# Side-chain changes in a nanobody against a response regulator receiver protein

The target is a response regulator receiver protein from Herpetosiphon: MLKSKEAGIATLVVIEDQPDTLLIIRSTLHQQGHQLHFFPNGRVATAQAVQALHPALILLDVQLPDQSGFDLIGSLRSIAPCIALTGFSDMSIVERAKALGFFGFLGKPIRPAYFPQQISRLLAGEAVWEHTWAGDVPVPIFS

The starting binder is a nanobody (VHH): EVQLVESGGGVVQPGGSLRLSCVASRITFRLPFMAWYRQTPGNQRDWLATITSSGLTGYADSVKGRFTVSRDNAKNTVYLQMNSLRPEDTALYYCRDEWTDYWGQGTLVTVSS

In silico complex, binder last:
């Protein structure tokens, strides 16, 4: 379909409570042409508020201060593909994200050299499940 | 219910400077995630610069090195210092609270010889 090619209406929602992380996302993606909408928590990022934006992807930090992002996926996954965003190293977290219906999984820290391609692949319908191993390059979690 | 009011726009020659201000009202302190955008007729609003409550800043490539975002928390004000202005910087400039998606009404900057 045309989701990744919809100039000016390709909307990404990011639910993340750290403004500095959001600035990195903004700076890294500014030339890609995406419309970015940021929410600090699940209380503000209601299913209704998110649905009204018609997002192509929802990036969801699973380590939010008020509730786990795992608690939010149930209402959000019917709106758009949800991508787990976390600084985890535990495969049990990855397996839980998959079981709960996340479409993708991106490990923190966000790597500016790779993040635009990860987003482009997700928008093209590829289920991207990658983490930053100790070597700084995102690698697939599953073969 | 946040209100954002931009000011400081005007007409300036190429190479000149302007300082824009964005005053926030109906919020008692801290604006954790504030940005400047600009818009030319027929186009979408382009992101220019962001400043966080910690003072971290980021810039679009087109303005990096020429524009500086700063903030005065005591005055609930965010600034955009624009130097070395070019005709292509002519636009309506907006400030935005990125977390609440509130926009100001905009202030017009015209760079012409």
């Amino acid at each position: 379909m045309l989701k990744s090619k919809e100039a000016g209406i390709a909307t990404l929602v990011v639910i993340e409570d750290q403004p500095d992380t959001l600035l990195i996302i903004r700076s890294t993606l500014h030339q890609q042409g995406h419309q970015l909408h940021f929410f600090p928590n699940g209380r503000v990022a209601t299913a209704q508020a998110v649905q009204a934006l018609h997002p192509a992807l929802i990036l969801l930090d699973v380590q939010l201060p008020d509730q786990s992002g795992f608690d939010l996926i149930g209402s959000l996954r019917s709106i758009a593909p949800c991508i787990a965003l976390t600084g985890f190293s535990d495969m049990s977290i990855v397996e839980r994200a998959k079981a709960l219906g996340f479409f993708g999984f991106l490990g923190k820290p966000i790597r500016p050299a790779y993040f635009p391609q990860q987003i482009s692949r997700l928008l093209a319908g590829e289920a991207v499940w990658e983490h930053t191993w100790a070597g700084d390059v995102p690698v697939p979690i599953f073969s | 219910e946040v209100q954002l009011v931009e000011s400081g726009g005007g007409v300036v020659q190429p190479g000149g400077s302007l300082r824009l201000s964005c005053v926030a009202s109906r919020i008692t302190f801290r604006l954790p995630f504030m940005a400047w955008y600009r818009q030319t007729p027929g186009n979408q609003r382009d992101w220019l610069a962001t400043i966080t409550s910690s003072g971290l800043t980021g810039y679009a490539d087109s303005v990096k090195g020429r524009f500086t975002v700063s903030r005065d928390n005591a005055k609930n004000t965010v600034y955009l210092q624009m130097n070395s202005l070019r005709p292509e910087d002519t636009a309506l400039y907006y400030c935005r609270d990125e977390w609440t998606d509130y926009w100001g009404q905009g202030t017009l900057v015209t760079v012409s010889s």

Residues are numbered sequentially along each chain, not by an antibody scheme. Nothing here is measured: structures and binding effects alike are computational predictions.

The site is a helix and a neighbouring strand. On the target, Pro19, Leu22, Leu23 and Phe38 form a nonpolar patch, flanked by acidic Asp20 and basic Arg26. The binder covers the patch with Phe33 from CDR1, Thr50, Thr52 and Leu56 from CDR2, and Trp99 from CDR3. Its Thr52 and Ser54 hydrogen-bond to target Asp20, while its Tyr37, Trp47 and Glu98 gather around target Arg26. Each trial modifies the running best, initially the starting design.

Trial 1. Under S54H, the interface is predicted to become far weaker. Binder Ser54 in CDR2 hydrogen-bonds to target Asp20, and with histidine there the complex has no dependable pose. A small hydroxyl suits a nearby carboxylate, and the bulkier ring probably cannot reproduce that geometry. Serine stays.

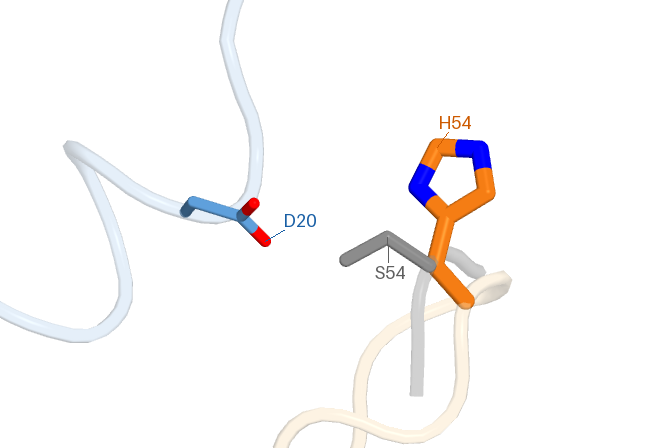
S54H beside target Asp20, with the old side chain gray, the new one orange and the target blue. Throughout, dashed lines are the polar contacts of just the one model drawn; the text goes by what most predictions agree on, which may be fewer bonds.

Trial 2. Bearing F33G/G58K, the binder is expected to bind much less strongly. Its Phe33 lies against target Leu22, Leu23 and Phe38, while Gly58 in CDR2 grazes target Leu23 and Ser27. The variant cannot be placed reliably. Glycine may loosen CDR1, or lysine may crowd the helix, but the two effects cannot be separated. Neither change is kept.

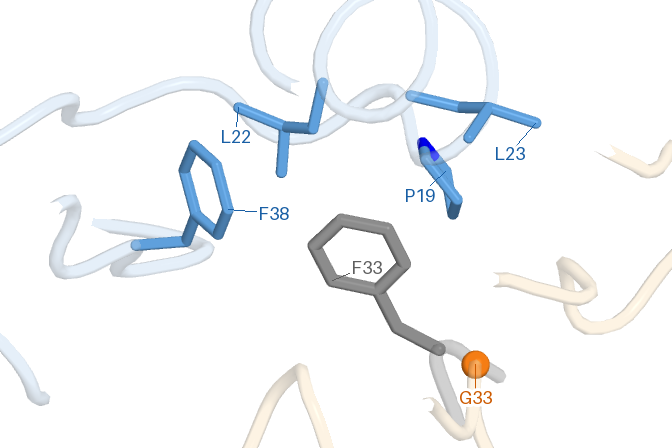
F33G laid onto the earlier pose, with target Pro19, Leu22, Leu23 and Phe38.

Trial 3. With G58S/R96E, predicted affinity decreases sharply. Binder Arg96 in CDR3 sits near target Arg26, so reversing its charge might seem helpful, yet no convincing complex emerges. Serine adds a side chain where binder Gly58 approaches the helix, and the new glutamate puts another acid near the binder's own Glu98. Either could be responsible, and both are dropped.

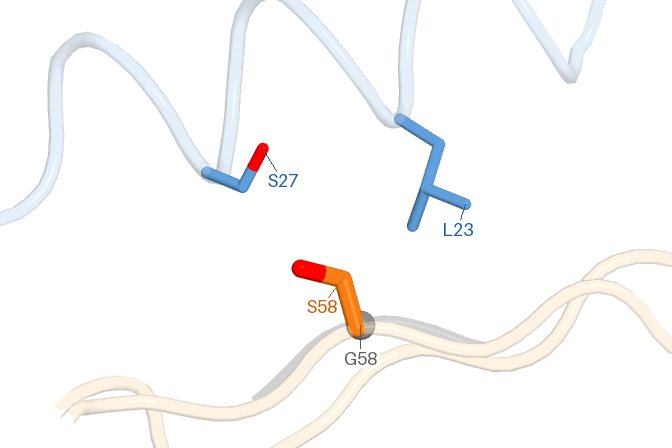
G58S with target Leu23 and Ser27.

Trial 4. With G58Y/W99H in place, modelled binding falls steeply. Binder Trp99 spreads across target Asp17, Pro19, Leu22, Phe38 and Pro40, and histidine offers a smaller, more polar surface. The pose becomes uncertain and the pair is discarded. All three replacements of binder Gly58 accompany large losses, which suggests little room there, though each comes with a second change.

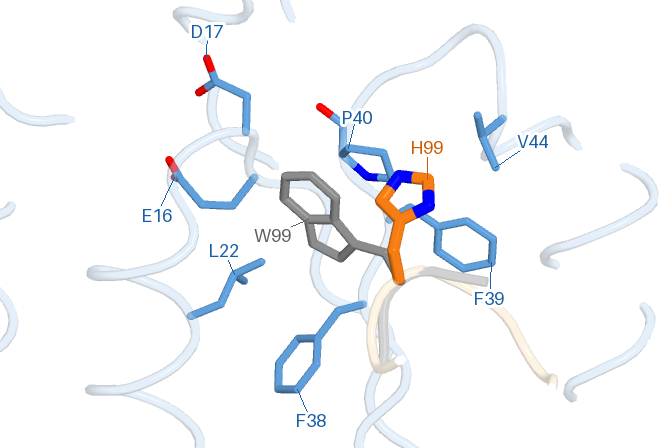
W99H laid onto the earlier pose, near target Asp17, Leu22, Phe38 and Pro40.

Trial 5. Relative to the running best, F29S/D101E is predicted to bind better. Neither binder position, 29 in CDR1 or 101 in CDR3, touches the target consistently before or after. The one new contact is elsewhere, between framework Ala60 and target His30, so the contacts do not really explain the gain. Both changes carry forward.

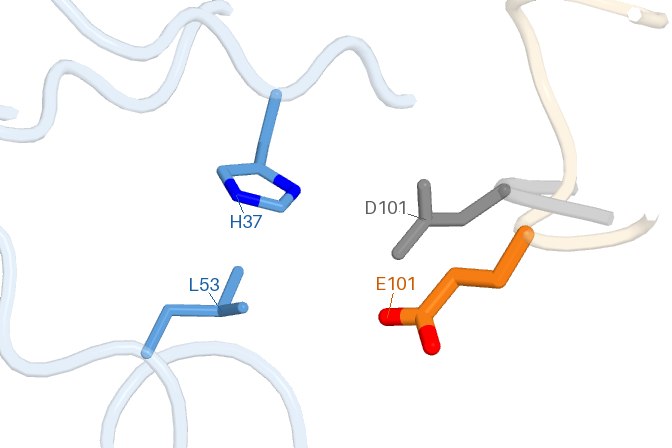
D101E with target His37 and Leu53.

Trial 6. Here E98Q is examined, and computed binding is greatly diminished. Binder Glu98 in CDR3 forms a salt bridge with target Arg26. Glutamine has nearly the same shape and can still hydrogen-bond, yet the binder no longer settles into a clear pose. That points to the negative charge itself as what matters, and glutamate stays.

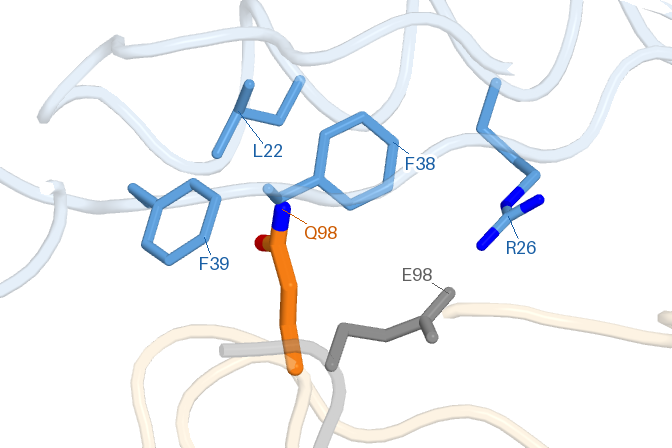
E98Q laid onto the earlier pose, with target Leu22, Arg26, Phe38 and Phe39.

Trial 7. Under S54V/L56D, the modelled interface becomes much weaker. Valine lacks the hydroxyl that binder Ser54 offers target Asp20. Binder Leu56 rests on target Asp20 and Leu23, and aspartate would swap that nonpolar cover for a repelling charge. Both are plausible costs, but no trustworthy pose remains to distinguish them. The running best stands.

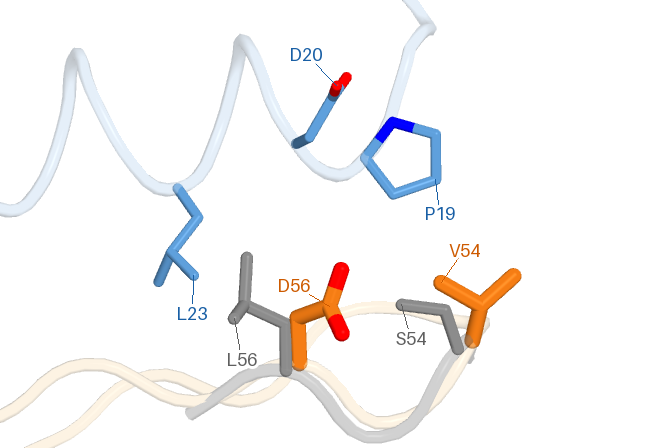
S54V and L56D with target Pro19, Asp20 and Leu23.

Trial 8. Bearing P32G/E98L, the binder is predicted to hold the target far less strongly. Its Pro32 in CDR1 only brushes target Pro19, whereas leucine at 98 removes the charge that pairs with target Arg26. The binding mode is left undefined. Given trial 6, losing the salt bridge is probably enough, although a more flexible CDR1 may contribute. Neither change survives.

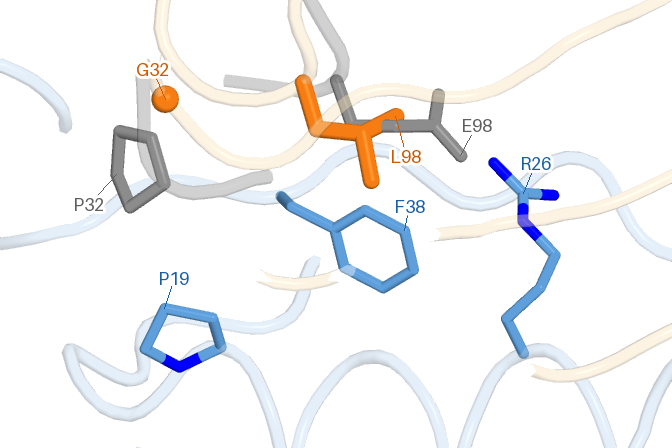
P32G and E98L laid onto the earlier pose, with target Pro19, Arg26 and Phe38.

Trial 9. With P32K/W99Y, affinity is expected to increase. Binder Tyr99 keeps tryptophan's packing against target Leu22, Phe38 and Pro40, gives up Asp17 and Pro19, and adds Phe39 and a hydrogen bond to the backbone of Glu16. Binder Lys32, like the proline, just skims target Pro19. Elsewhere, binder Thr52 gains packing against target Asp20, and binder Glu98 against target Phe38. A ring with a polar tip seems well suited to this strand edge, but the credit belongs to the pair, and both carry forward.

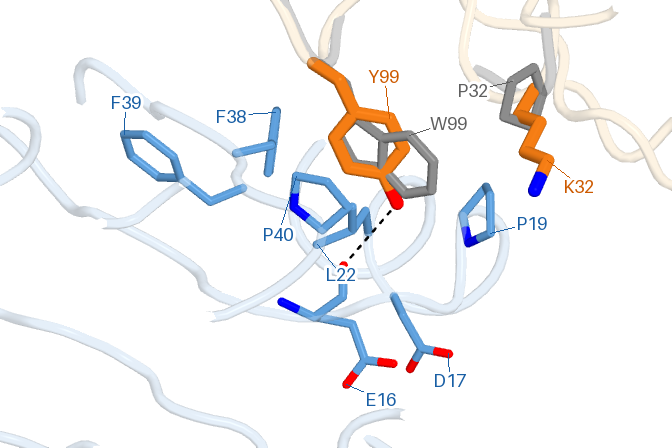
P32K and W99Y among target Glu16, Pro19, Leu22, Phe38, Phe39 and Pro40.

Trial 10. With E98S in place, predicted binding falls a long way. Serine is neutral, and probably too short to replace either binder Glu98's bridge to target Arg26 or its contact with target Phe38. As with glutamine and leucine, no reliable pose results, and the missing charge is the common factor. Glutamate is retained.

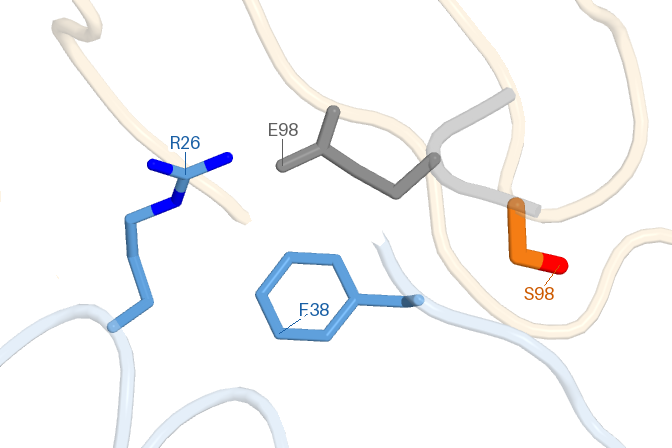
E98S laid onto the earlier pose, with target Arg26 and Phe38.

Trial 11. Relative to the running best, L56E/Y99F is computed to bind far worse. Binder Phe99 preserves the ring packing but loses the hydrogen bond to the target's Glu16 backbone. Binder Glu56 trades leucine's packing for a negative charge beside target Asp20. Binder Thr52 also loses its hydrogen bond and packing with that aspartate, and binder Phe33 loses a contact it now has with target Pro19. Repulsion plausibly disturbs CDR2, though the missing hydroxyl may matter too. Both changes are dropped.

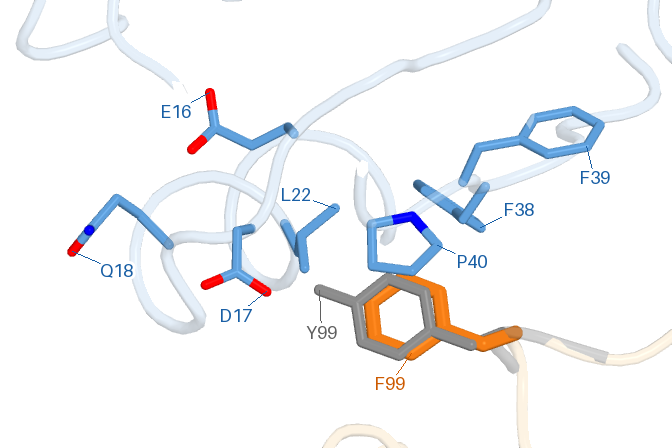
Y99F near target Glu16, Leu22, Phe38, Phe39 and Pro40.

Trial 12. Here the changes are F33Y/L56M, and modelled binding is diminished. Binder Tyr33 still contacts target Pro19, Leu22, Leu23 and Phe38, and adds hydrogen bonds to the backbone of both leucines. Binder Met56 keeps target Asp20 and Leu23 and also reaches Ile24. The contacts look richer and so do not account for the loss. The running best is unchanged.

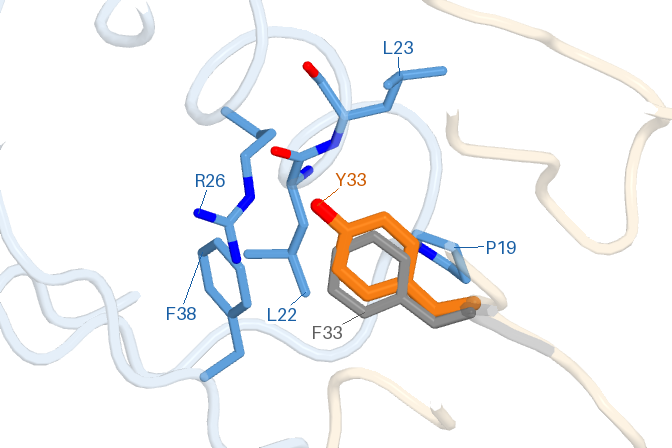
F33Y with target Pro19, Leu22, Leu23, Arg26 and Phe38.

Trial 13. Under Y99V, the interface is expected to become far weaker. Binder Tyr99 spans target Leu22, Phe38, Phe39 and Pro40 while bonding to the Glu16 backbone. Short, branched valine has neither that reach nor a hydroxyl, and the variant finds no secure placement. Hydrophobicity alone is apparently insufficient here, and tyrosine stays.

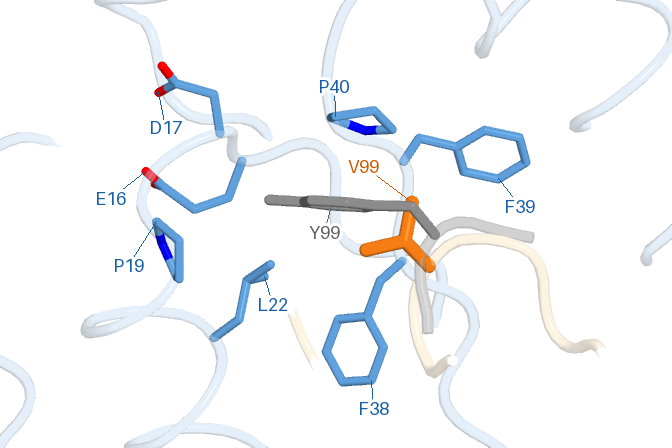
Y99V among target Glu16, Leu22, Phe38, Phe39 and Pro40.

Trial 14. Bearing E101Q, the binder is predicted to bind less strongly. In the current running best, its Glu101 hydrogen-bonds to target His37. Glutamine keeps that bond and adds one to the target's Phe38 backbone, while binder Tyr99 picks up target Pro19. However, packing is lost between binder Trp47 and target Ser27, and between binder Thr52 and target Asp20. The binder may shift slightly on the helix, or the histidine may prefer an acidic partner. Glutamate is kept.

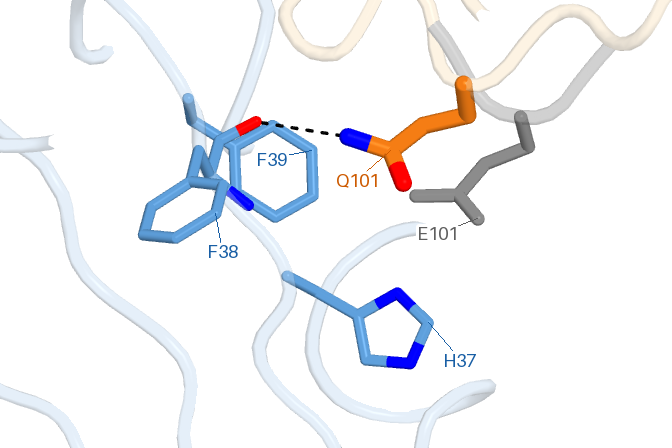
E101Q with target His37, Phe38 and Phe39.

Trial 15. With F33Y alone, computed affinity decreases. The ring keeps its packing partners and gains a hydrogen bond to the backbone of target Leu22, while binder Thr52 loses packing against target Asp20. Tyrosine is thus unfavorable without the methionine of trial 12, and is again set aside. Perhaps burying a hydroxyl and extra bulk against this nonpolar patch costs more than the bond returns.

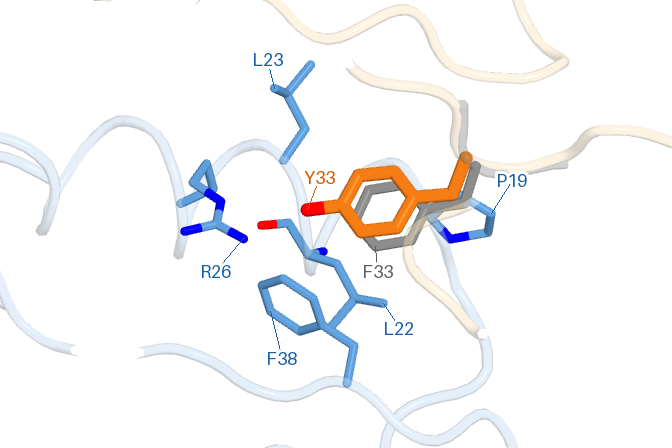
F33Y beside target Pro19, Leu22, Leu23, Arg26 and Phe38.

Trial 16. With F33A in place, predicted binding rises. Alanine keeps only target Leu22, giving up Pro19, Leu23 and Phe38. Its neighbours adjust: binder Lys32 now rests against target Pro19, and binder Glu98 moves its packing from target Phe38 to Leu22. Since tyrosine does worse than phenylalanine and alanine better, a ring here may keep the surfaces from seating closely. The glycine of trial 2 is no clean counterexample, because it adds backbone freedom and comes with G58K. Ala33 carries forward.

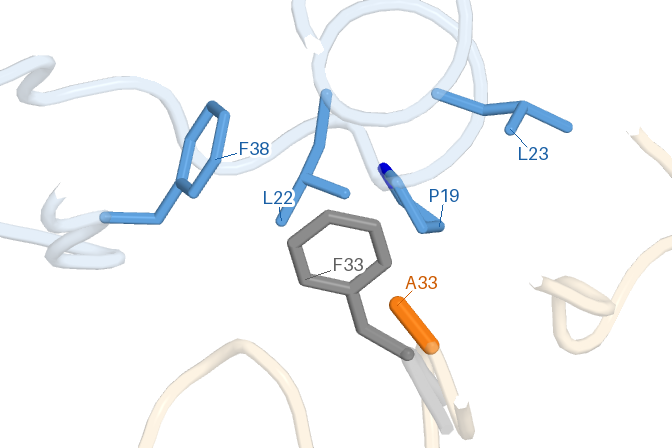
F33A with target Pro19, Leu22, Leu23 and Phe38.

Trial 17. Relative to the running best, T50D/S53N is expected to bind worse. Both CDR2 positions keep their contacts, with binder residue 50 against target Leu23 and residue 53 glancing off target Pro19, so no lost interaction explains it. Holding a carboxylate against leucine could carry a desolvation cost, but that change is not isolated. Neither is adopted.

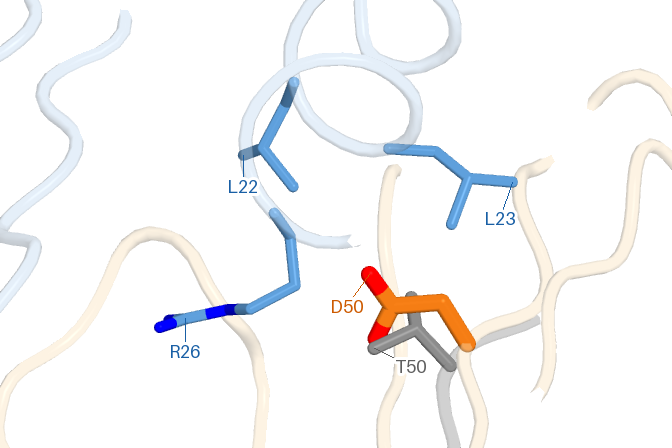
T50D with target Leu22, Leu23 and Arg26.

Trial 18. Here T50V/S54P is examined, and predicted binding is severely diminished. Valine is close in shape to binder Thr50, which lies against target Leu23. Proline removes binder Ser54's hydrogen bond to target Asp20 and constrains the CDR2 backbone. Proline is the likelier cause, given the other losses at 54, but without a credible pose or a separate test valine cannot be cleared. The running best stands.

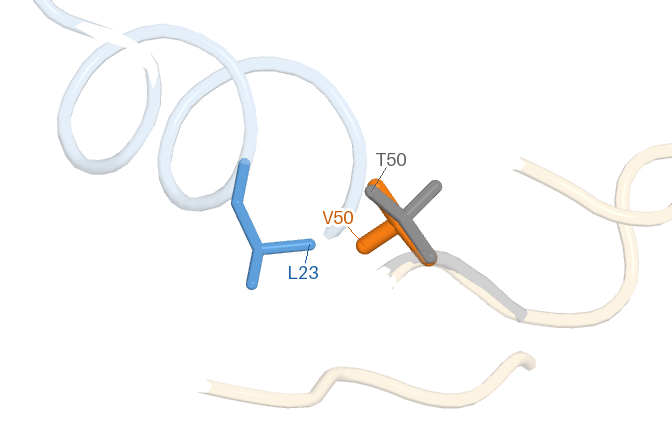
T50V laid onto the earlier pose, with target Leu23.

The best design overall comes from trial 16 and carries F29S/P32K/F33A/W99Y/D101E. It is predicted to bind far better than the start, with a confidently modelled interface.

Its sequence is: EVQLVESGGGVVQPGGSLRLSCVASRITSRLKAMAWYRQTPGNQRDWLATITSSGLTGYADSVKGRFTVSRDNAKNTVYLQMNSLRPEDTALYYCRDEYTEYWGQGTLVTVSS

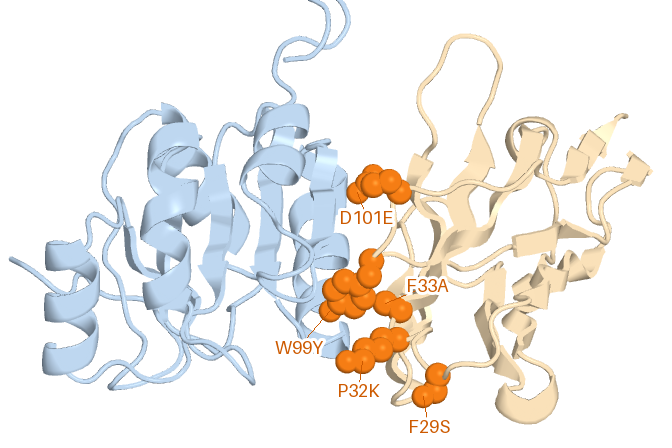
The whole final complex, with the target pale blue, the binder pale orange and the side chains that differ from the start as orange spheres.

The predictions favor a binder that satisfies both charged residues flanking the target's nonpolar patch. Target Arg26 wants the negative charge of binder Glu98, supported by framework Tyr37 and Trp47. Target Asp20 is best met by the small hydroxyls of binder Thr52 and Ser54, with Leu56 and Thr50 covering target Leu23. Binder position 99 favors an aromatic ring, and in the best design tyrosine both packs around target Phe38 and reaches the Glu16 backbone. Position 33 does best with a small alanine, and at 101, beside target His37, glutamate is preferred to glutamine. Binder Ser29 and Lys32 arrive only in pairs, so their own worth is unknown.

On the binder, the predictions argue against neutralizing 98, shrinking 99 to valine or putting tyrosine at 33. Replacing Ser54 also fares badly, as do, on the evidence of paired changes only, acids at 50 or 56 and side chains at 58. Extra contacts alone are a poor guide, since added hydrogen bonds at 33 and 101 accompany weaker predicted binding.